# Fitting an antibody to a cysteine proteinase inhibitor

How does an antibody grip a surface whose charged and polar side chains are already well served by water? This site, on a cysteine proteinase inhibitor from Chenopodioideae, mixes such groups with prolines and aromatic rings. A binder has to cover the nonpolar patches while compensating the polar groups it buries.

Target sequence, possibly a single domain: MRRRSICSAQPTKNLGGLQPVEPTNPKIQEIAAWAVEEHNKEQGTCLEYEKVLKAEQQVVAGMMYYIELEAANGCLMNKYFAKVFDQSWTQTRKLEEFKCMRQDNERIAIAN

Starting antibody Fv: VH: QVQLVQSGAEVKKPGSSVKVSCKASGYTFKNYAIHWVRQAPGQGLEWMGWIFIGNGNTQYNEKFKGRVTITADKSTSTAYMELSSLRSEDTAVYYCARYHNSTYYWGQGTTVTVSS VL: DIQMTQSPSSLSASVGDRVTITCKASQNIYFDLAWYQQKPGKAPKSLISSAFNLASGVPSRFSGSGSGTDFTLTISSLQPEDFATYFCQQYLGSSWTFGQGTKVEIK

The two are predicted to dock like this:
């Protein structure tokens, strides 16, 4: 019986449930910091990543990360949601979604 | 490109402390964690802890909790690991490391010898 | 703590041999597994991340497979420079955990 090398395609149909990721895990913190920087580049903002609040991962053809994070906008700390596709073996990473979390909108988005 | 350059070898007496430095270059220091890993002579790799530079958060291997402190100075792009109350079994090579782009970038290692 | 168990702890092989090293995690770590090569007196060198992704500059004779709890590193045709100690490592948790290592020796 011979083992074969398996690349990015496995598991192609394993779109199982979401798995929690520890918010402090350096892996997810790096991805969250990257998402903030990518958003800044795309939108011309100057958000500063602070920490992950909650994170989940899902196996796709790669990994999809669903991240609730805090980032500073001047003196204000706001909550954001980021959806990040990461395929480390092709060094491909894409910011699929980045948005302010309005359900906790007790903050006025004023940079100071 | 990416480099992690560690401080030089140290010889220490039991009961003292050692502080090893790790200077990073070639990347955005604040966006990554620095891990510390040691290897006693003839032994495997033993993870000691990490610091995420941007927010200063740390986590330590419970085995070393209370004796290890990991810090960083963003202005000099340098991480530090301090191990206190040294014992002879702390004799090891100490590495700093950072993961990026499917590659773990390791420092060259710092030999710490603890002897009376 | 996620325990990582490698087998075998050592093996002897000849140049040209196919070598297989296994690594077992105490719980599902999905694909969050890396393989390293270490030669005496040197820092570890990254071989594989995400269970099967070869690091830059790593020869194609190295391959990784597996997911969940069972992982394998394969060297399809052992070369003289491949005699070294190999470690697996998980990074699913906030703590890194290494396997105890597998020493590949010349027969």
């Amino acid at each position: 019986m011979r083992r074969r090398s398996i690349c990015s395609a496995q598991p192609t149909k394993n779109l199982g449930g979401l798995q929690p990721v520890e918010p402090t895990n350096p892996k997810i913190q790096e991805i969250a910091a990257w998402a903030v920087e990518e958003h800044n580049k795309e939108q011309g903002t100057c958000l500063e990543y602070e920490k992950v609040l909650k994170a989940e991962q899902q196996v796709v053809a790669g990994m999809m990360y669903y991240i609730e994070l805090e980032a500073a906008n001047g003196c204000l700390m706001n909550k954001y949601f980021a959806k990040v596709f990461d395929q480390s073996w092709t060094q491909t990473r894409k910011l699929e979604e980045f948005k302010c979390m309005r359900q906790d909108n007790e903050r006025i988005a004023i940079a100071n | 490109q990416v480099q992690l350059v560690q401080s030089g070898a140290e010889v220490k007496k039991p009961g003292s402390s050692v502080k090893v430095s790790c200077k990073a270059s070639g990347y955005t220091f604040k966006n990554y964690a620095i891990h510390w890993v040691r290897q006693a002579p003839g032994q495997g790799l033993e993870w000691m802890g990490w610091i995420f530079i941007g927010n200063g958060n740390t986590q330590y291997n419970e085995k070393f909790k209370g004796r290890v402190t990991i810090t960083a100075d963003k202005s000099t792009s340098t991480a530090y690991m301090e191990l206190s109350s040294l014992r002879s079994e702390d004799t090891a090579v100490y590495y700093c490391a950072r993961y990026h782009n499917s590659t773990y970038y390791w420092g060259q290692g710092t030999t710490v010898t603890v002897s009376s | 703590d996620i325990q990582m168990t490698q087998s075998p702890s050592s093996l002897s092989a000849s140049v040209g041999d196919r070598v297989t090293i296994t690594c077992k995690a105490s719980q599902n770590i999905y694909f969050d597994l890396a393989w390293y090569q270490q030669k005496p007196g040197k820092a570890p060198k990254s071989l594989i991340s995400s269970a099967f992704n070869l690091a830059s500059g790593v020869p194609s004779r190295f391959s990784g497979s597996g997911s969940g709890t069972d992982f394998t590193l394969t060297i399809s045709s052992l070369q003289p420079e491949d005699f070294a100690t190999y470690f697996c490592q998980q990074y699913l948790g906030s703590s890194w955990t290494f396997g105890q290592g597998t020493k590949v020796e010349i027969k």

All structures and changes in binding here come from computation, not from measurement. Antibody residues are marked heavy or light, and the others belong to the target. Numbering runs sequentially along each chain, without a standard antibody scheme.

## Mutant 1

Heavy N101 grazes Q91, the backbone of light G93 hydrogen-bonds to N25, and light W96 has no steady partner. What follows from N to R at heavy position 101, G to S at light 93 and W to F at light 96?

Prediction: The mutant scores above the starting design, and all three substitutions carry forward. Heavy R101 forms a salt bridge with D86 and lies against Q91 and the like-charged R93. Light F96 meets P26, while light S93 loses the backbone bond. Arginine's reach and the smaller ring's fit may both help, but neither is tested alone.

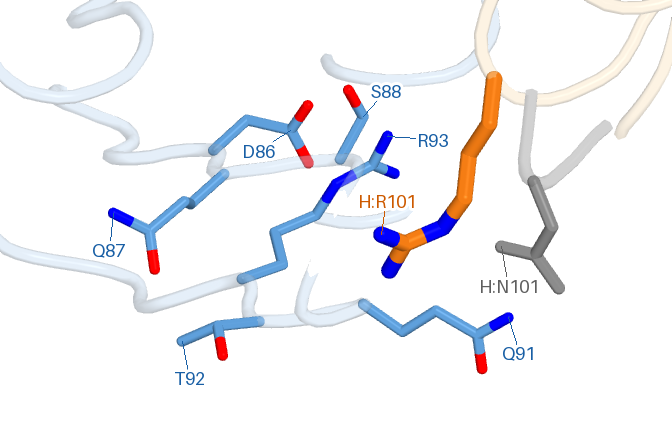
N to R at heavy 101 near D86, Q91 and R93, with the old binder overlaid on the new pose, the old side chain gray, the new orange and target residues blue. Only one of the repeated predictions is pictured each time, with dashes for its possible hydrogen bonds; the description keeps to bonds found in a majority of the models.

## Mutant 2

Heavy Y32 rests on E30, light S50 skims S88, and light S94 hydrogen-bonds to E22 and T24. How do Y to L at heavy position 32, S to D at light 50 and S to G at light 94 fare?

Prediction: They are predicted to destabilize the complex and are dropped. Light D50 bonds to S88, but heavy L32 loses hold of the target, light G94 only brushes N25 and P26, and heavy R101 loses its salt bridge. These losses probably outweigh the new bond.

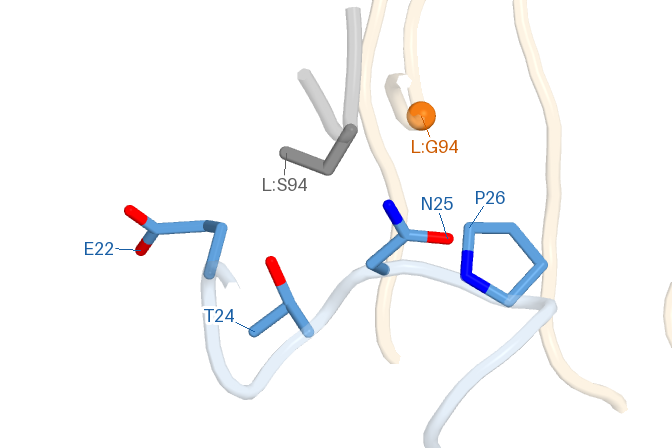
S to G at light 94, with E22, T24, N25 and P26.

## Mutant 3

Heavy A33 sits against P26, and light Y30 against Q19. What comes of A to V at heavy position 33 with Y to T at light 30?

Prediction: The pair underperforms in silico and is set aside. Heavy V33 still meets P26, while light T30 makes only glancing contacts. Heavy Y32 and heavy F52 lose E30, suggesting that the branched valine disturbs its neighbours.

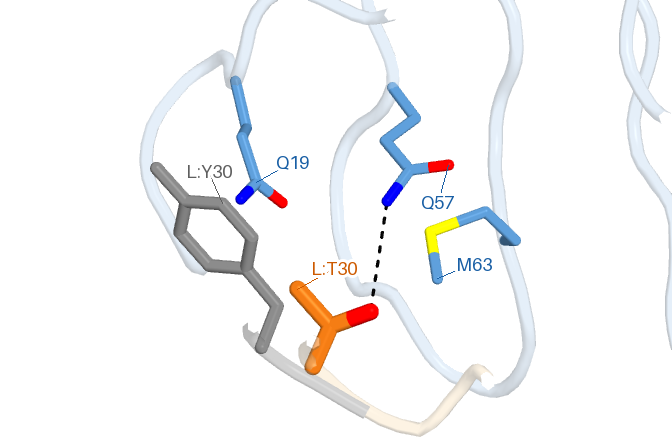
Y to T at light 30, with Q19, Q57 and M63.

## Mutant 4

Heavy N31 hydrogen-bonds to E37, heavy Y99 covers P26 and K27, and light F96 contacts P26. What about N to R at heavy position 31, Y to K at heavy 99 and F to W at light 96?

Prediction: A large predicted loss rules the mutant out. It cannot be placed reliably on the target, so contacts offer no explanation. One possibility is that lysine at heavy 99 both removes a useful ring and repels K27.

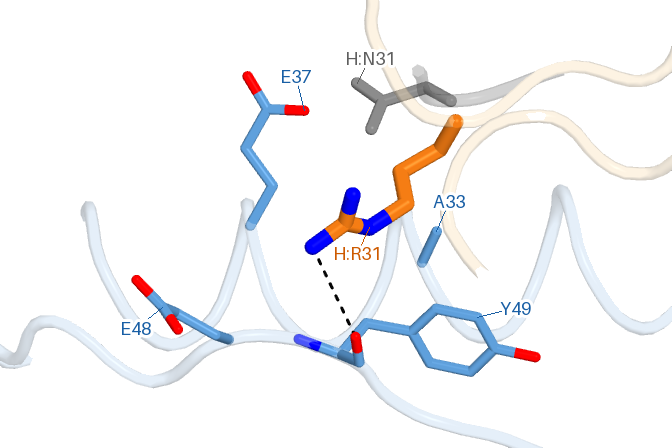
N to R at heavy 31, with A33, E37 and Y49.

## Mutant 5

Heavy F52 lies across Q29, E30 and Y49, heavy H100 brushes E30, and light F31 leans on V59. What happens with F to N at heavy position 52, H to N at heavy 100 and F to Q at light 31?

Prediction: The mutant scores far below the best design so far and is discarded. Its binding geometry is uncertain, but exchanging phenyl rings for polar amides plausibly sacrifices buried nonpolar surface.

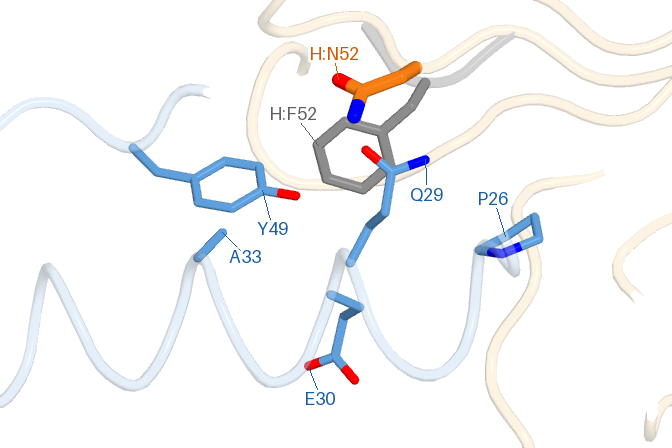
F to N at heavy 52, overlaid on the earlier pose, with Q29, E30 and Y49.

## Mutant 6

Heavy W50 covers T24 and P26, while light S93 grazes E22 and N25. How does the complex respond to W to V at heavy position 50 and S to E at light 93?

Prediction: The pair is predicted to be strongly deleterious and is not kept. No dependable bound structure emerges. Valine may leave a hollow beside P26, and glutamate may repel E22.

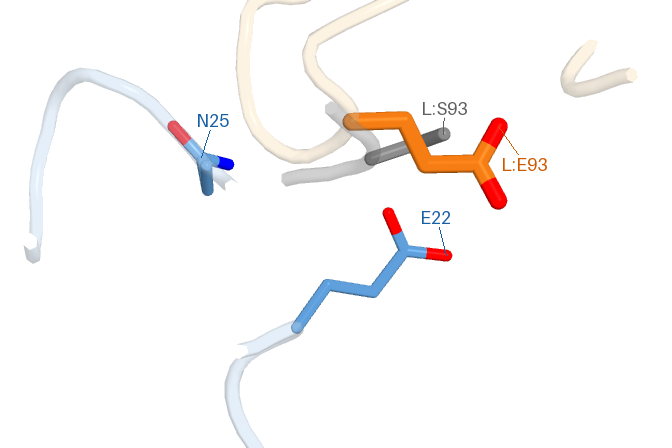
S to E at light 93, overlaid on the earlier pose, with E22 and N25.

## Mutant 7

Light Y30 contacts Q19, the light L92 backbone bonds to N25, and light S94 bonds to E22 and T24. What do Y to M at light position 30, L to S at light 92 and S to T at light 94 do?

Prediction: Together they are predicted to be neutral, and none is adopted. Light M30 reaches Q19 and Q57, and light S92 keeps the backbone bond. Light T94 rests against E22 and N25 without serine's hydrogen bonds, so those seem dispensable or offset by the new contacts.

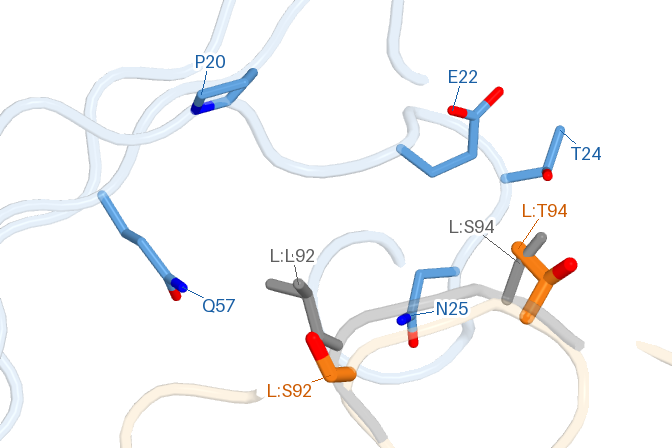
S to T at light 94 and L to S at light 92, with E22, T24 and N25.

## Mutant 8

Heavy R101 pairs with D86, while light D32 pairs with K27 and hydrogen-bonds to Q57. What is the effect of R to K at heavy position 101 with D to N at light 32?

Prediction: This is a predicted loss, so both earlier residues stay. Heavy K101 retains only Q91, and light N32 merely skims Q19 and Q57. The vanished salt bridges are the likely cause, though their shares cannot be separated.

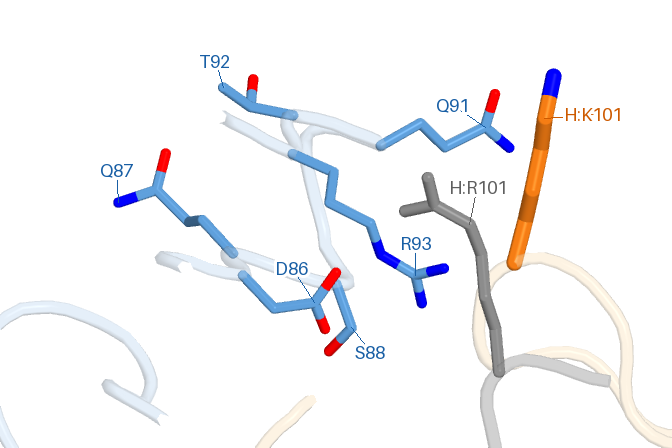
R to K at heavy 101, with D86, Q91 and R93.

## Mutant 9

Light Y30 rests against Q19. What does Y to V at light position 30 do alone?

Prediction: The mutant scores about level with the best design so far, which keeps its tyrosine. Light V30 only brushes Q19 and V59, suggesting that the ring contributes little.

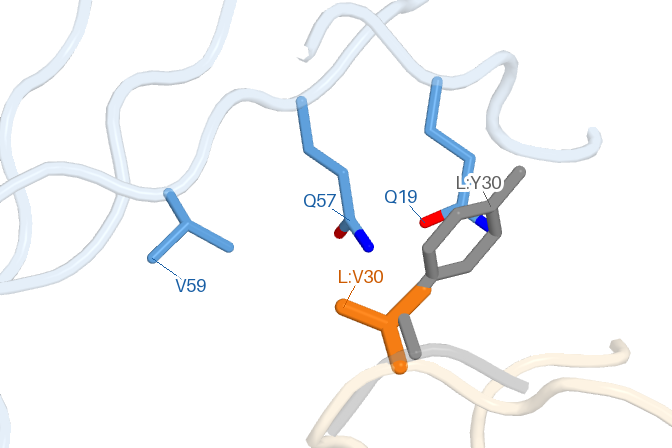
Y to V at light 30, with Q19, Q57 and V59.

## Mutant 10

Light L92, in CDR-L3, holds N25 through its backbone. How does L to Y at light position 92 fare?

Prediction: It is predicted to stabilize the complex and carries forward. Light Y92 preserves the N25 bond and adds a hydrogen bond to the backbone of P20. The benefit probably comes from a hydroxyl held far enough out to reach this target loop, which leucine cannot offer.

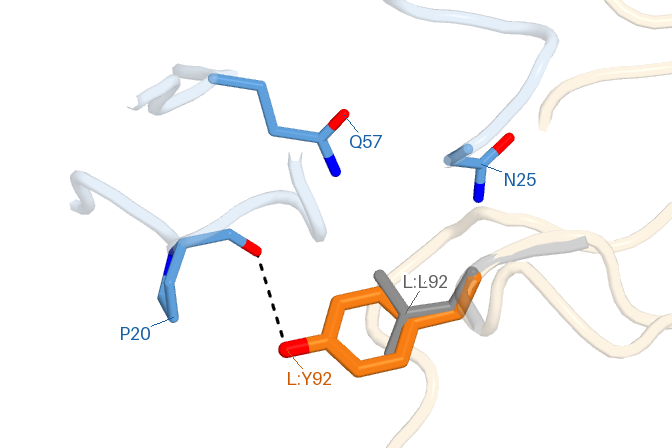
L to Y at light 92, with P20, N25 and Q57.

## Mutant 11

Heavy N31 now skims E30, A33 and E37, and heavy Y99 lies on P26 and K27. What results from N to Y at heavy position 31 with Y to W at heavy 99?

Prediction: The mutant scores below the best design so far and is dropped. Heavy Y31 hydrogen-bonds to E37, but heavy K30 loses its salt bridge there, and heavy W99 keeps K27 without P26. Trading a charge pair for a neutral bond may be the cost.

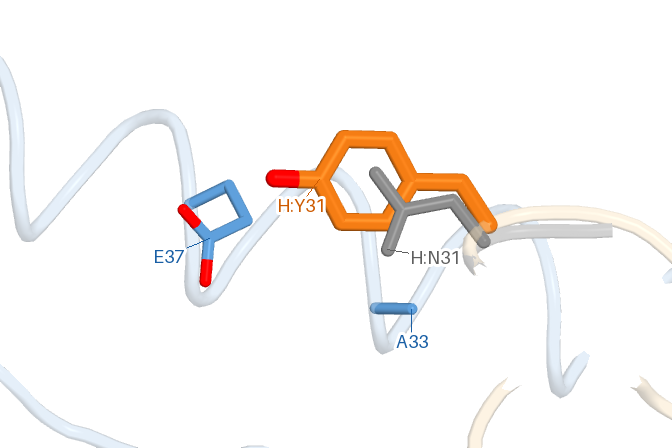
N to Y at heavy 31, with A33 and E37.

## Mutant 12

In CDR-H3, heavy Y99 contacts P26 and K27, and heavy H100 grazes E30. What about Y to F at heavy position 99 with H to G at heavy 100?

Prediction: The pair outperforms the best design so far in silico, and both substitutions are kept. Heavy F99 rests on K27, heavy G100 still grazes E30, and light F52 now meets W89. The local contacts do not explain the gain, though shedding a hydroxyl and an imidazole might let the loop settle more easily.

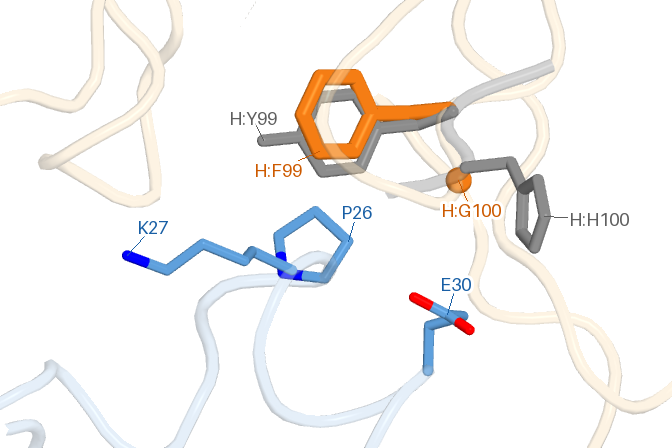
Y to F at heavy 99 and H to G at heavy 100, with P26, K27 and E30.

## Mutant 13

Heavy G54 has no steady partner, light F52 contacts W89, and light N53 touches W89 and bonds to S88. What follows from G to L at heavy position 54, F to S at light 52 and N to R at light 53?

Prediction: The set is predicted to be deleterious and is left behind. Heavy L54 reaches Y49, light S52 loses W89, and light R53 keeps W89 but not the S88 bond. Either the added leucine or the thinner contact around W89 could be responsible.

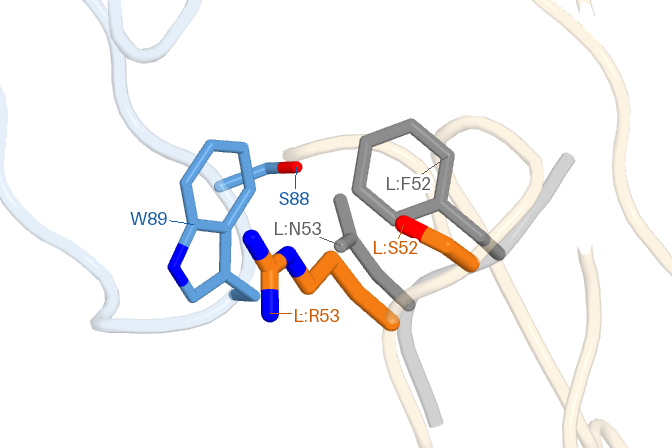
N to R at light 53 and F to S at light 52, with S88 and W89.

## Mutant 14

Heavy G54 sits in CDR-H2 without a lasting target contact. What does G to L at heavy position 54 do by itself?

Prediction: It underperforms in silico, so glycine stays. Heavy L54 again meets Y49, but heavy F52 loses that residue and heavy N55 loses its bond to the E50 backbone. Leucine appears to displace better contacts, and may also account for the previous mutant's result.

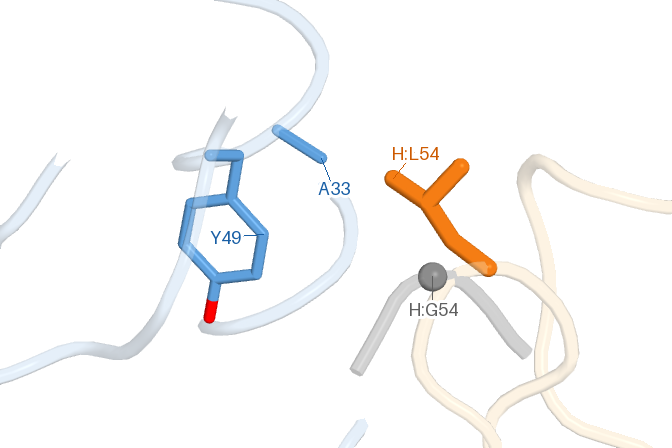
G to L at heavy 54, with A33 and Y49.

## Mutant 15

Heavy N57 brushes Q29, light N53 engages S88 and W89, and light A55 has no steady partner. How do N to L at heavy position 57, N to R at light 53 and A to L at light 55 fare?

Prediction: Modelled binding is essentially unchanged, and none carries forward. Heavy L57 meets T24, light R53 lies on W89, and light L55 stays unengaged. The S88 bond and the contact between light F52 and W89 disappear, so both seem minor or replaceable.

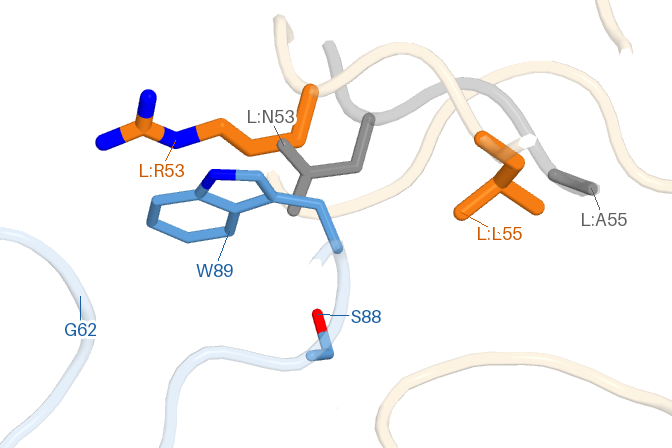
N to R at light 53 and A to L at light 55, with S88 and W89.

## Mutant 16

Heavy A33 abuts P26, whereas heavy Y104 makes no lasting target contact. What comes of A to S at heavy position 33 with Y to M at heavy 104?

Prediction: The pair is predicted to be neutral and is not retained. Heavy S33 only grazes P26, and heavy M104 finds no partner. Heavy H35 gains contact with P26 while light Y92 loses its P20 bond, shifts that may cancel.

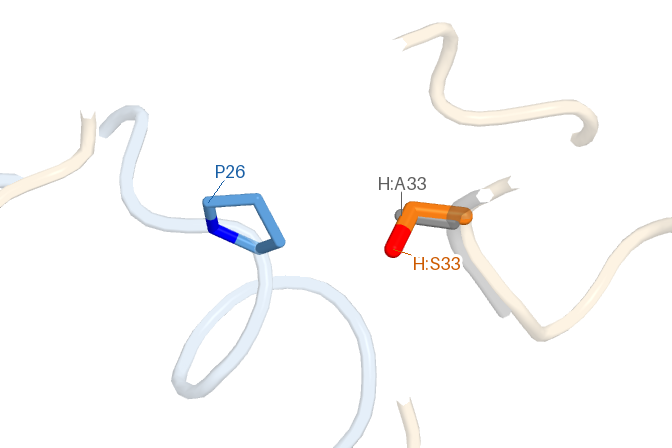
A to S at heavy 33, with P26.

## Mutant 17

Heavy K30, in CDR-H1, forms a salt bridge with E37. What is the effect of K to L at heavy position 30?

Prediction: The substitution is predicted to destabilize the complex, and lysine remains. Heavy L30 has no steady target contact. Although light D32 regains its Q57 bond, the missing charge pair probably matters more.

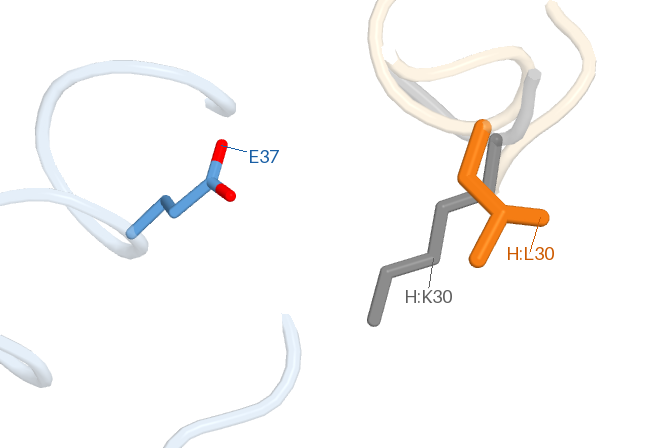
K to L at heavy 30, with E37.

## What does this target want from a binder?

The overall best design is mutant 12, which scores far above the start in silico. It carries heavy F99, G100 and R101 with light Y92, S93 and F96.

Final sequence: VH: QVQLVQSGAEVKKPGSSVKVSCKASGYTFKNYAIHWVRQAPGQGLEWMGWIFIGNGNTQYNEKFKGRVTITADKSTSTAYMELSSLRSEDTAVYYCARFGRSTYYWGQGTTVTVSS VL: DIQMTQSPSSLSASVGDRVTITCKASQNIYFDLAWYQQKPGKAPKSLISSAFNLASGVPSRFSGSGSGTDFTLTISSLQPEDFATYFCQQYYSSSFTFGQGTKVEIK

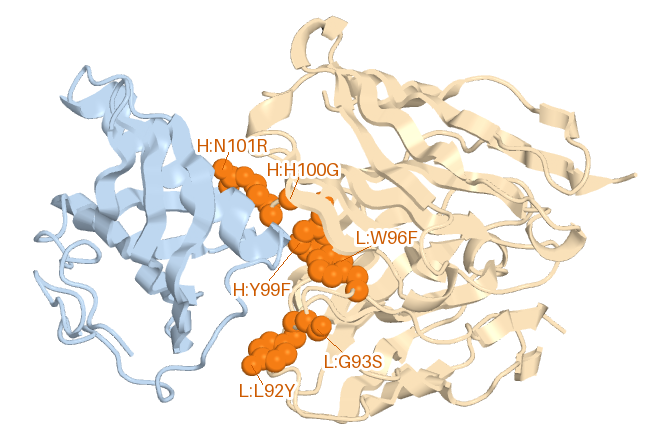
The whole final complex, with the target pale blue, the binder pale orange and side chains that differ from the start as orange spheres.

The predictions favor aromatic cover over the target helix: heavy W50 and light F96 at P26, heavy F99 and light Y91 at K27, and heavy Y32 and heavy F52 at E30. Their individual importance is inferred, since none is changed alone.

Around these rings, they favor complementary charges, with heavy K30 facing E37 and light D32 facing K27. Arginine at heavy 101 belongs to a beneficial combination, though in the final model it lies against R93 and bonds to E30 through its backbone, without the earlier D86 bridge. Tyrosine at light 92, reaching the P20 backbone, is the only predicted gain traced to a single substitution.

Small residues appear to suit heavy 33, 54 and 100, while light 30 tolerates valine or methionine. The predictions argue against bulk at heavy 54, against replacing the central rings with small or polar side chains, and against giving up the salt bridges to E37 and K27. A new contact is best judged together with the contacts it displaces.